Designing a nanobody against a BolA-like protein

An isoleucine on a helix of the target, a BolA-like protein, lay at the centre of this site, its branched hydrocarbon side chain surrounded by the loops and framework of the starting nanobody. Structures and outcomes alike were computed, with each effect judged from a predicted interface and nothing measured in a laboratory.

Target sequence: MSRIERIQEKLSVLKPHFQEIIDESYKHASHYDGIHSHIKIRIAAETLQGKSLIVSHRTINNLLADEFNSGLHALSIEVI

Starting nanobody: QVKLEESGGGLVQAGGSLRLSCAASGSTSSILAMGWFRQAPGKEREFVADITWSDGRTFYADSVKGRFTIYRDNYKNTVYLQMNSLKPEDTAVYYCNALLREWSRDYWGQGTQVTVSS

This is the structural model for those sequences.
Amino acid sequence: MSRIERIQEKLSVLKPHFQEIIDESYKHASHYDGIHSHIKIRIAAETLQGKSLIVSHRTINNLLADEFNSGLHALSIEVI
Amino acid sequence: QVKLEESGGGLVQAGGSLRLSCAASGSTSSILAMGWFRQAPGKEREFVADITWSDGRTFYADSVKGRFTIYRDNYKNTVYLQMNSLKPEDTAVYYCNALLREWSRDYWGQGTQVTVSS
Repeated sequence: MSRIERIQEKLSVLKPHFQEIIDESYKHASHYDGIHSHIKIRIAAETLQGKSLIVSHRTINNLLADEFNSGLHALSIEVI
Repeated sequence: QVKLEESGGGLVQAGGSLRLSCAASGSTSSILAMGWFRQAPGKEREFVADITWSDGRTFYADSVKGRFTIYRDNYKNTVYLQMNSLKPEDTAVYYCNALLREWSRDYWGQGTQVTVSS
């Protein structure tokens, strides 16, 4: 599975009614960056409603912890 | 990059008050939110309160609502936690946290001990 596909699967536990996973690695690839090293996530889910930005971002970062260990260098999150 | 410096912890009797401070330095223009978590011995780190930088909206854990107030200094990149009516259950290490726009990685302070004696 690709990193994007793994992220989609991991985020599914939040039951999003909208998600968009965007590869932004081309904006940051200068040396030695891997494929899908810089990802933007746009997500809307009832499970995130009423939560602060910090709590929402920690929830997502924790779900994706293994990706940071396997070449995900940067993650940008927009909670809609 | 952002560095967080915490202060204000200490020992206080139940019913007392403390104010925690956390000053952010470095690339602070990208801060989206700052707040506080706490960790008691043998427990996981838990959310206490945070404040959104753009609009000043505040969020609180149920266990501290009405007793704790989070606010920021409009002229500094500093967040404060006013803790009133402290209980022994509030005893923990309190950690400052900052959320930055880019990288969505949290930044943490080193923690400050709050001990509430009965």

Numbering runs sequentially along each chain, without an antibody scheme. That isoleucine, target Ile54, met binder Ala33 in CDR1, Phe37 in the framework, Asp50 in CDR2 and Leu99 in CDR3. Further along CDR3, Ser104 paired its backbone with Leu75 on a target strand. Each trial mutated the current lead, initially this starting nanobody.

Trial 1, Leu32→Tyr + Asn97→Ser + Arg105→Thr, gave a large predicted loss. Binder Leu32 in CDR1 and Asn97 in CDR3 had only grazed target Leu53 and Ile54, respectively, while Arg105 in CDR3 had rested on target Phe68. The variant could not be placed reliably, so no single mutation could be blamed.

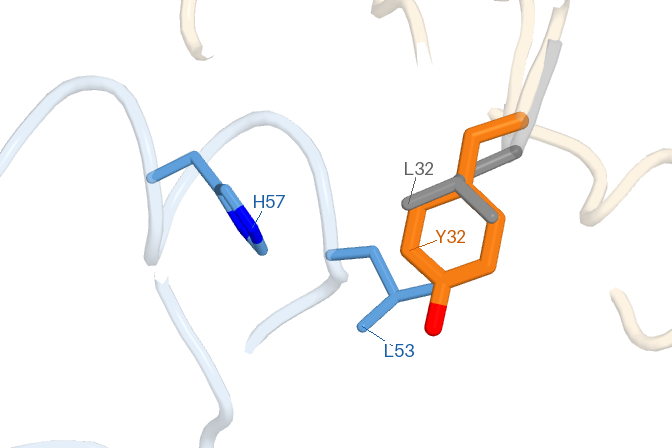
Leu32→Tyr near target Leu53 and His57, with the old side chain gray, the new one orange and target residues blue. Here and below, any dashes link polar atoms that lie close in one sampled model; only those that persist from model to model count as bonds in the text.

In trial 2, Met34→Ile + Arg105→Lys + Asp106→Ser left predicted affinity about unchanged and was not kept. Position 34 in CDR1 still brushed target Ile54. In CDR3, Lys105 lost the contact with target Phe68, and uncharged Ser106 gave up a salt bridge to target Arg58. Binder Trp103 gained packing against target His28, His38 and Leu75, which may have compensated.

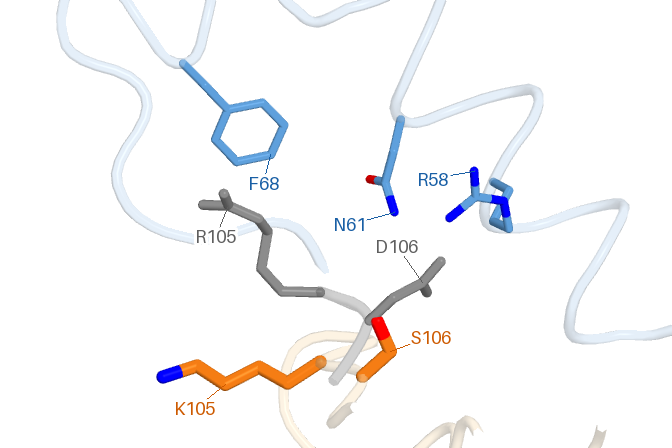
Asp106→Ser and Arg105→Lys with target Arg58, Asn61 and Phe68.

Trial 3, Phe59→Tyr + Ser104→Arg + Asp106→Ser, was predicted to bind more weakly. Tyr59 in CDR2 preserved the packing against target Lys51 and Ser52. Arg104 still paired with target Leu75 but lost a backbone hydrogen bond to target Asn61, and the salt bridge vanished again, although binder Trp103 picked up target Glu24 and Ser76. Since Ser106 had been tolerated in trial 2, the long arginine was a plausible but unproven cause.

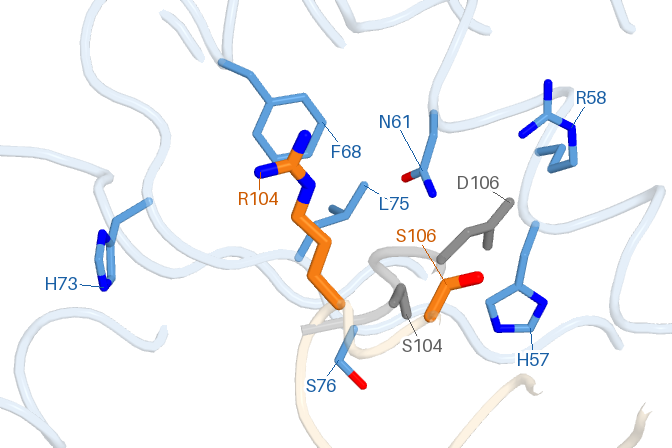
Ser104→Arg and Asp106→Ser with target Arg58, Asn61, Leu75 and Ser76.

The calculation was indifferent to trial 4, Trp103→Gln, and the current lead stayed. The CDR3 tryptophan had lain against target Ala74, whereas glutamine hydrogen-bonded to target Asn61 and paired its backbone with target Leu75. A large aromatic ring thus seemed replaceable here.

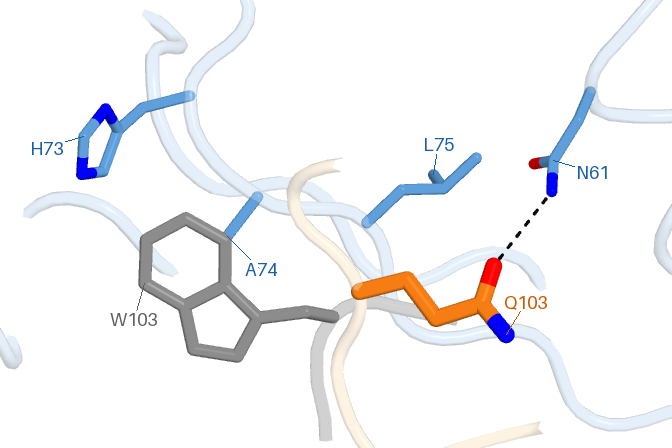
Trp103→Gln beside target Asn61, Ala74 and Leu75.

With Leu99→Met + Arg105→Phe + Asp106→Ala in trial 5, predicted affinity decreased sharply. Binder Leu99 had nestled among target Leu53, Ile54 and His57. Flexible methionine may have fitted there less well, and alanine could not form a salt bridge, but there was no dependable model of the complex to test either idea.

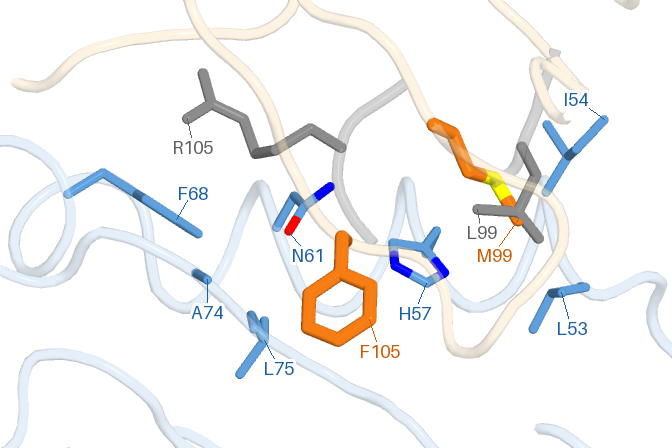
Leu99→Met and Arg105→Phe with target Leu53, Ile54, His57 and Phe68.

Trial 6, Thr52→Val + Arg105→Ala + Asp106→Glu, was expected to hurt binding. Val52 in CDR2 made fuller contact with target Leu53, Glu106 preserved the salt bridge to target Arg58, and binder Phe47 and Asp50 added contacts. Against this, Ala105 no longer reached target Phe68. These mostly promising contacts did not explain the loss.

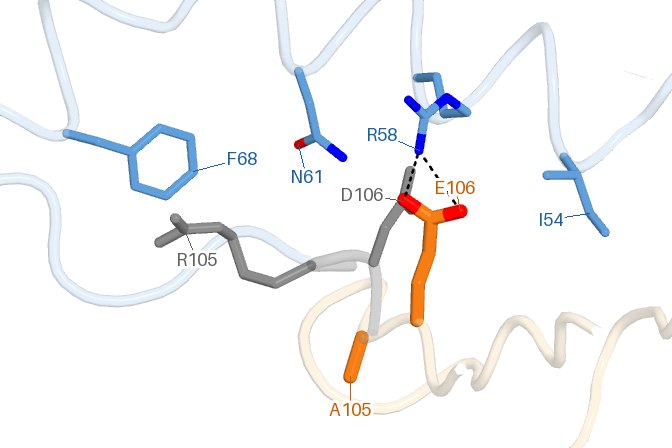
Asp106→Glu and Arg105→Ala with target Arg58, Asn61 and Phe68.

Asp50→Ser, in trial 7, was strongly disfavored by the calculation. Serine retained the hydrogen bond to target Ser52 but lost the packing against target Ile54, and new contacts from CDR3 did not make up for it. A hydrogen bond alone was apparently insufficient, and aspartate's reach, or perhaps its charge, mattered too.

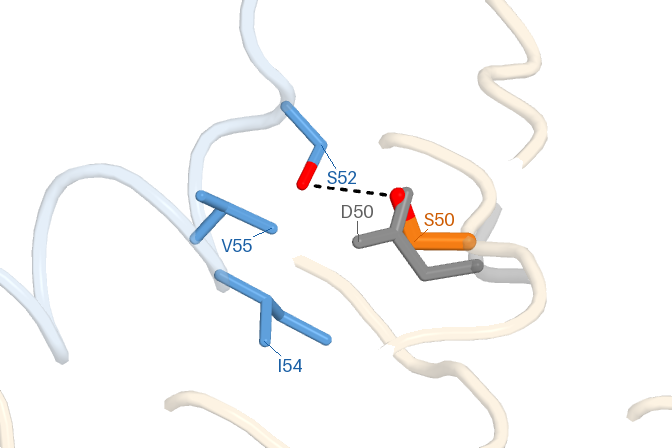
Asp50→Ser beside target Ser52, Ile54 and Val55.

Trial 8, Ala33→Ile + Asp50→Gly + Ser104→Val, was predicted to bind far more weakly. No convincing binding arrangement emerged. Glycine removed the side chain that had just proved sensitive, while isoleucine might have crowded target Ile54 and valine might have disturbed the pairing with target Leu75.

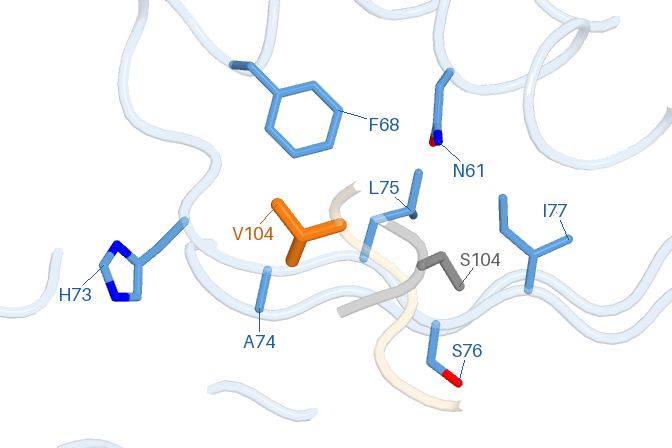
Ser104→Val, laid onto the earlier design's pose, near target Asn61, Leu75 and Ile77.

Trial 9, Leu32→Ile + Trp103→Pro + Asp106→Ser, gave a predicted gain and became the current lead. Ile32 settled against target Leu53, which leucine had only skimmed. Pro103 maintained contact with target Ala74, and Ser106 again gave up the salt bridge. In this design, binder Ser104 lay against target Ser76 and Ile77 and hydrogen-bonded to the latter's backbone. Better hydrophobic packing or a loop stiffened by proline could have helped, but neither was tested alone.

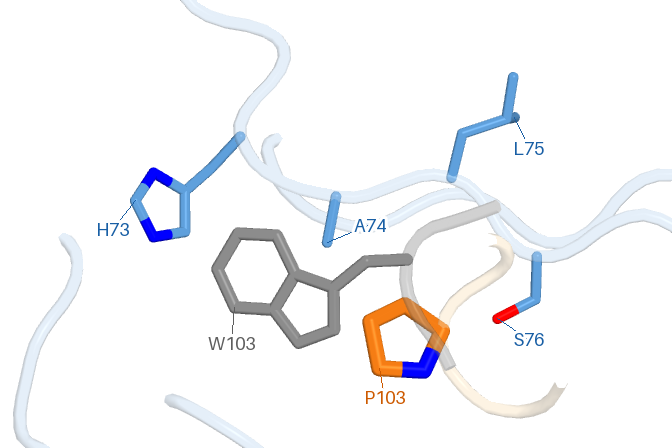
Trp103→Pro beside target His73, Ala74, Leu75 and Ser76.

In trial 10, Gly35→Leu + Leu99→Ile + Ser104→Thr brought a large predicted loss. The mutations added bulk in CDR1 near target Ile54 and put branches close to the backbone at CDR3 positions facing the target's helix and strand. Crowding was plausible, although the nanobody's placement was too uncertain to show it.

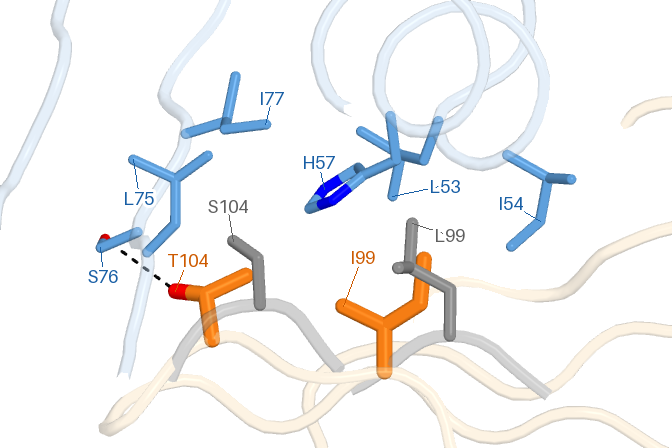
Ser104→Thr and Leu99→Ile with target Leu53, Ile54, His57, Leu75 and Ile77.

Phe59→Ser decreased predicted affinity in trial 11. The CDR2 ring had covered target Lys51 and Ser52, and the small serine reached only the latter. Binder Ser104 also lost its hydrogen bond to target Ile77. Extra contacts from binder Phe47 and Asp50 apparently could not replace the ring's broad surface.

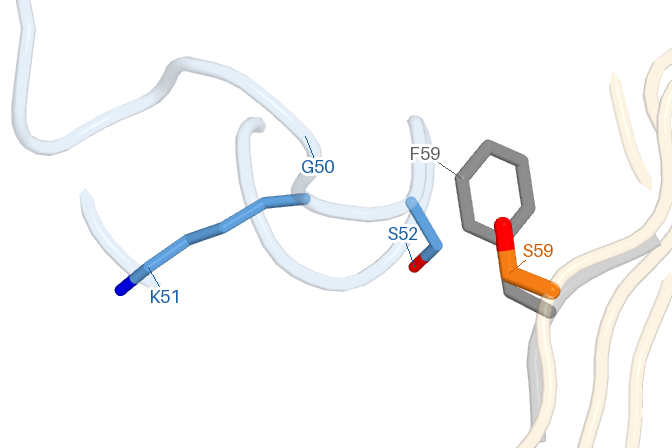
Phe59→Ser beside target Gly50, Lys51 and Ser52.

Trial 12, Asn97→Ser alone, was disfavored by the calculation. Both side chains made only glancing contact with target Ile54, yet the hydrogen bond from binder Ser104 to target Ile77 disappeared. Asparagine may therefore have acted indirectly, supporting the shape of CDR3 from its base.

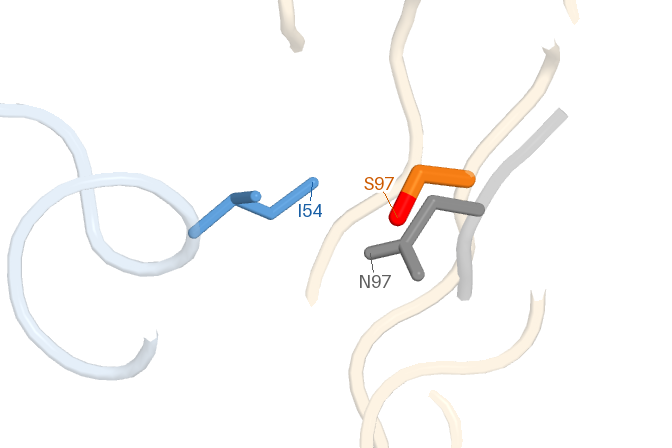
Asn97→Ser near target Ile54.

Trial 13, Asp50→Ala + Phe59→Ile + Leu99→Tyr, was expected to hurt binding badly. Alanine could not supply the side-chain hydrogen bond to target Ser52, isoleucine lacked the flat ring that had met target Lys51, and tyrosine was possibly too large beside target Ile54. Without a trustworthy complex, these remained inferences.

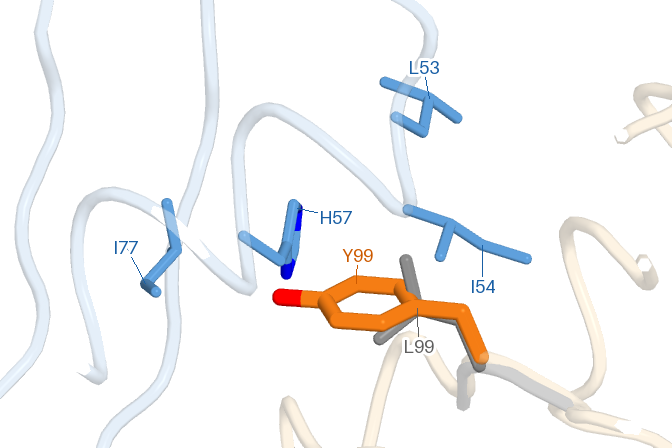
Leu99→Tyr, laid onto the earlier design's pose, with target Leu53, Ile54, His57 and Ile77.

With Glu102→Asp in trial 14, predicted affinity increased, and the mutation joined the current lead. The CDR3 glutamate had sat close to target Glu24, another negative charge. Aspartate, shorter by one methylene group, lightly touched target Ser76 instead, probably easing the repulsion. Binder Ser104 also exchanged its hydrogen bond to target Ile77 for one to target Asn61.

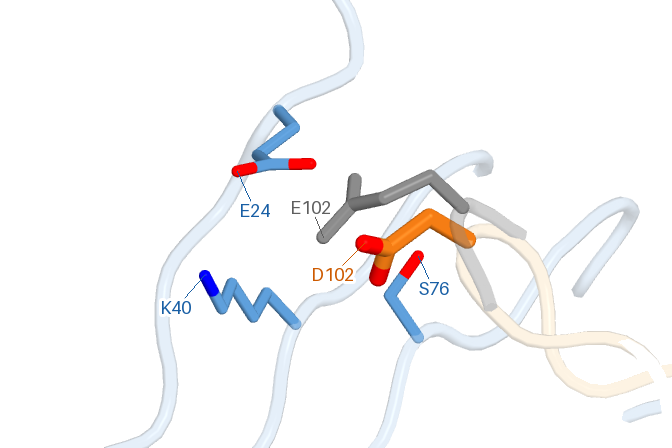
Glu102→Asp with target Glu24, Lys40 and Ser76.

Trial 15, Leu99→Ile alone, was predicted to bind much more weakly. Isoleucine still touched target Leu53, Ile54 and His57, but binder Ser104 lost its hydrogen bond to target Asn61. The contacts hardly explained so large an effect. Moving the branch nearer the backbone may have spoiled the fit and shifted the loop.

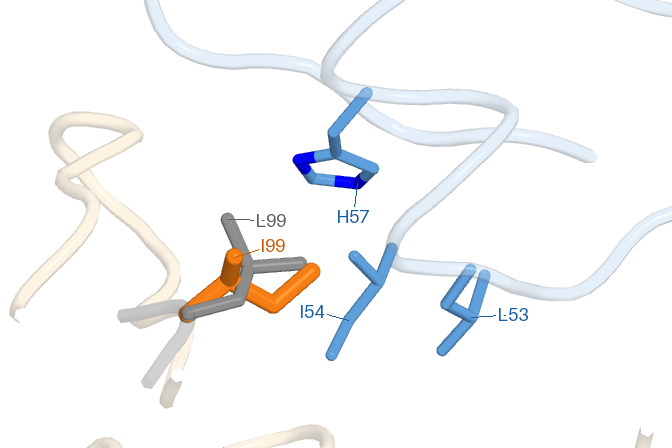
Leu99→Ile among target Leu53, Ile54 and His57.

In trial 16, Ser104→Phe produced a large predicted loss. Serine had hydrogen-bonded to target His57 and Asn61 while pairing with the backbone of target Leu75. Phenylalanine leaned on target Ser76 and Ile77 but made none of those bonds, and binder Pro103 lost contact with target Ala74. The ring was probably too bulky to let the loop lie along the strand.

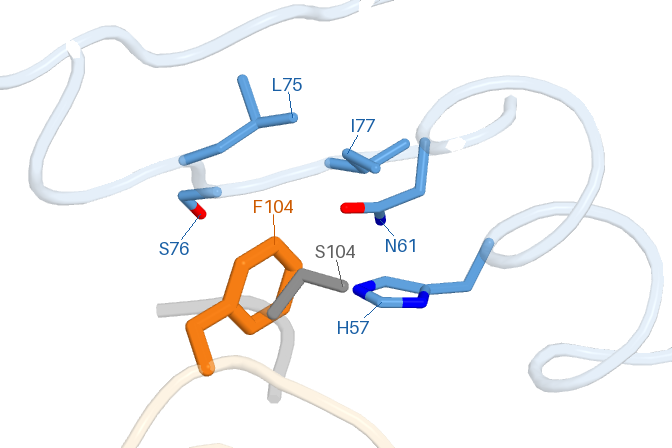
Ser104→Phe with target His57, Asn61, Leu75, Ser76 and Ile77.

The best design overall came from trial 14 and carried Leu32→Ile + Glu102→Asp + Trp103→Pro + Asp106→Ser. It was predicted to bind more tightly than the starting nanobody, with moderate confidence in the modelled interface.

Final nanobody: QVKLEESGGGLVQAGGSLRLSCAASGSTSSIIAMGWFRQAPGKEREFVADITWSDGRTFYADSVKGRFTIYRDNYKNTVYLQMNSLKPEDTAVYYCNALLRDPSRSYWGQGTQVTVSS

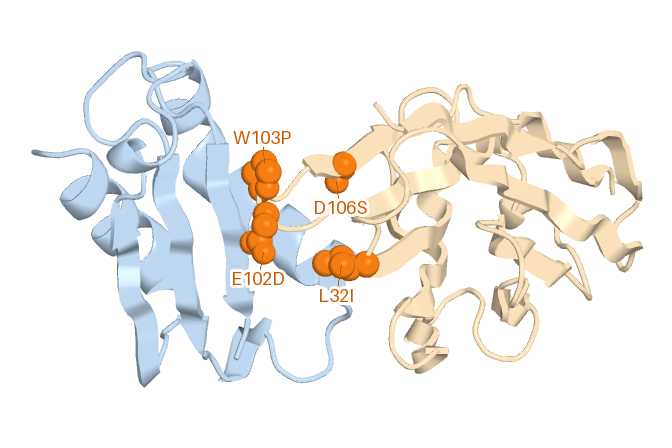
The whole final complex, with the target pale blue, the binder pale orange and the side chains that differ from the start as orange spheres.

Taken together, the predictions favored a close fit around target Ile54 and its neighbours. Single mutations supported aspartate at binder position 50 for both hydrogen bonding and packing, a broad phenylalanine ring at 59, leucine's particular shape at 99 and asparagine at 97. Binder Ile32, Ala33, Phe37 and Phe47 completed the hydrophobic surface, though none was tested individually.

Along the target strand, the predictions favored a small, polar serine at binder position 104, with its backbone paired to target Leu75, and the shorter acid at binder position 102. Proline at 103 was favored as part of a combination, and the salt bridge from 106 appeared dispensable. The calculations argued against bulk at 104, isoleucine at 99, trimming 50, 59 or 97 to serine, and extending a negative charge toward target Glu24.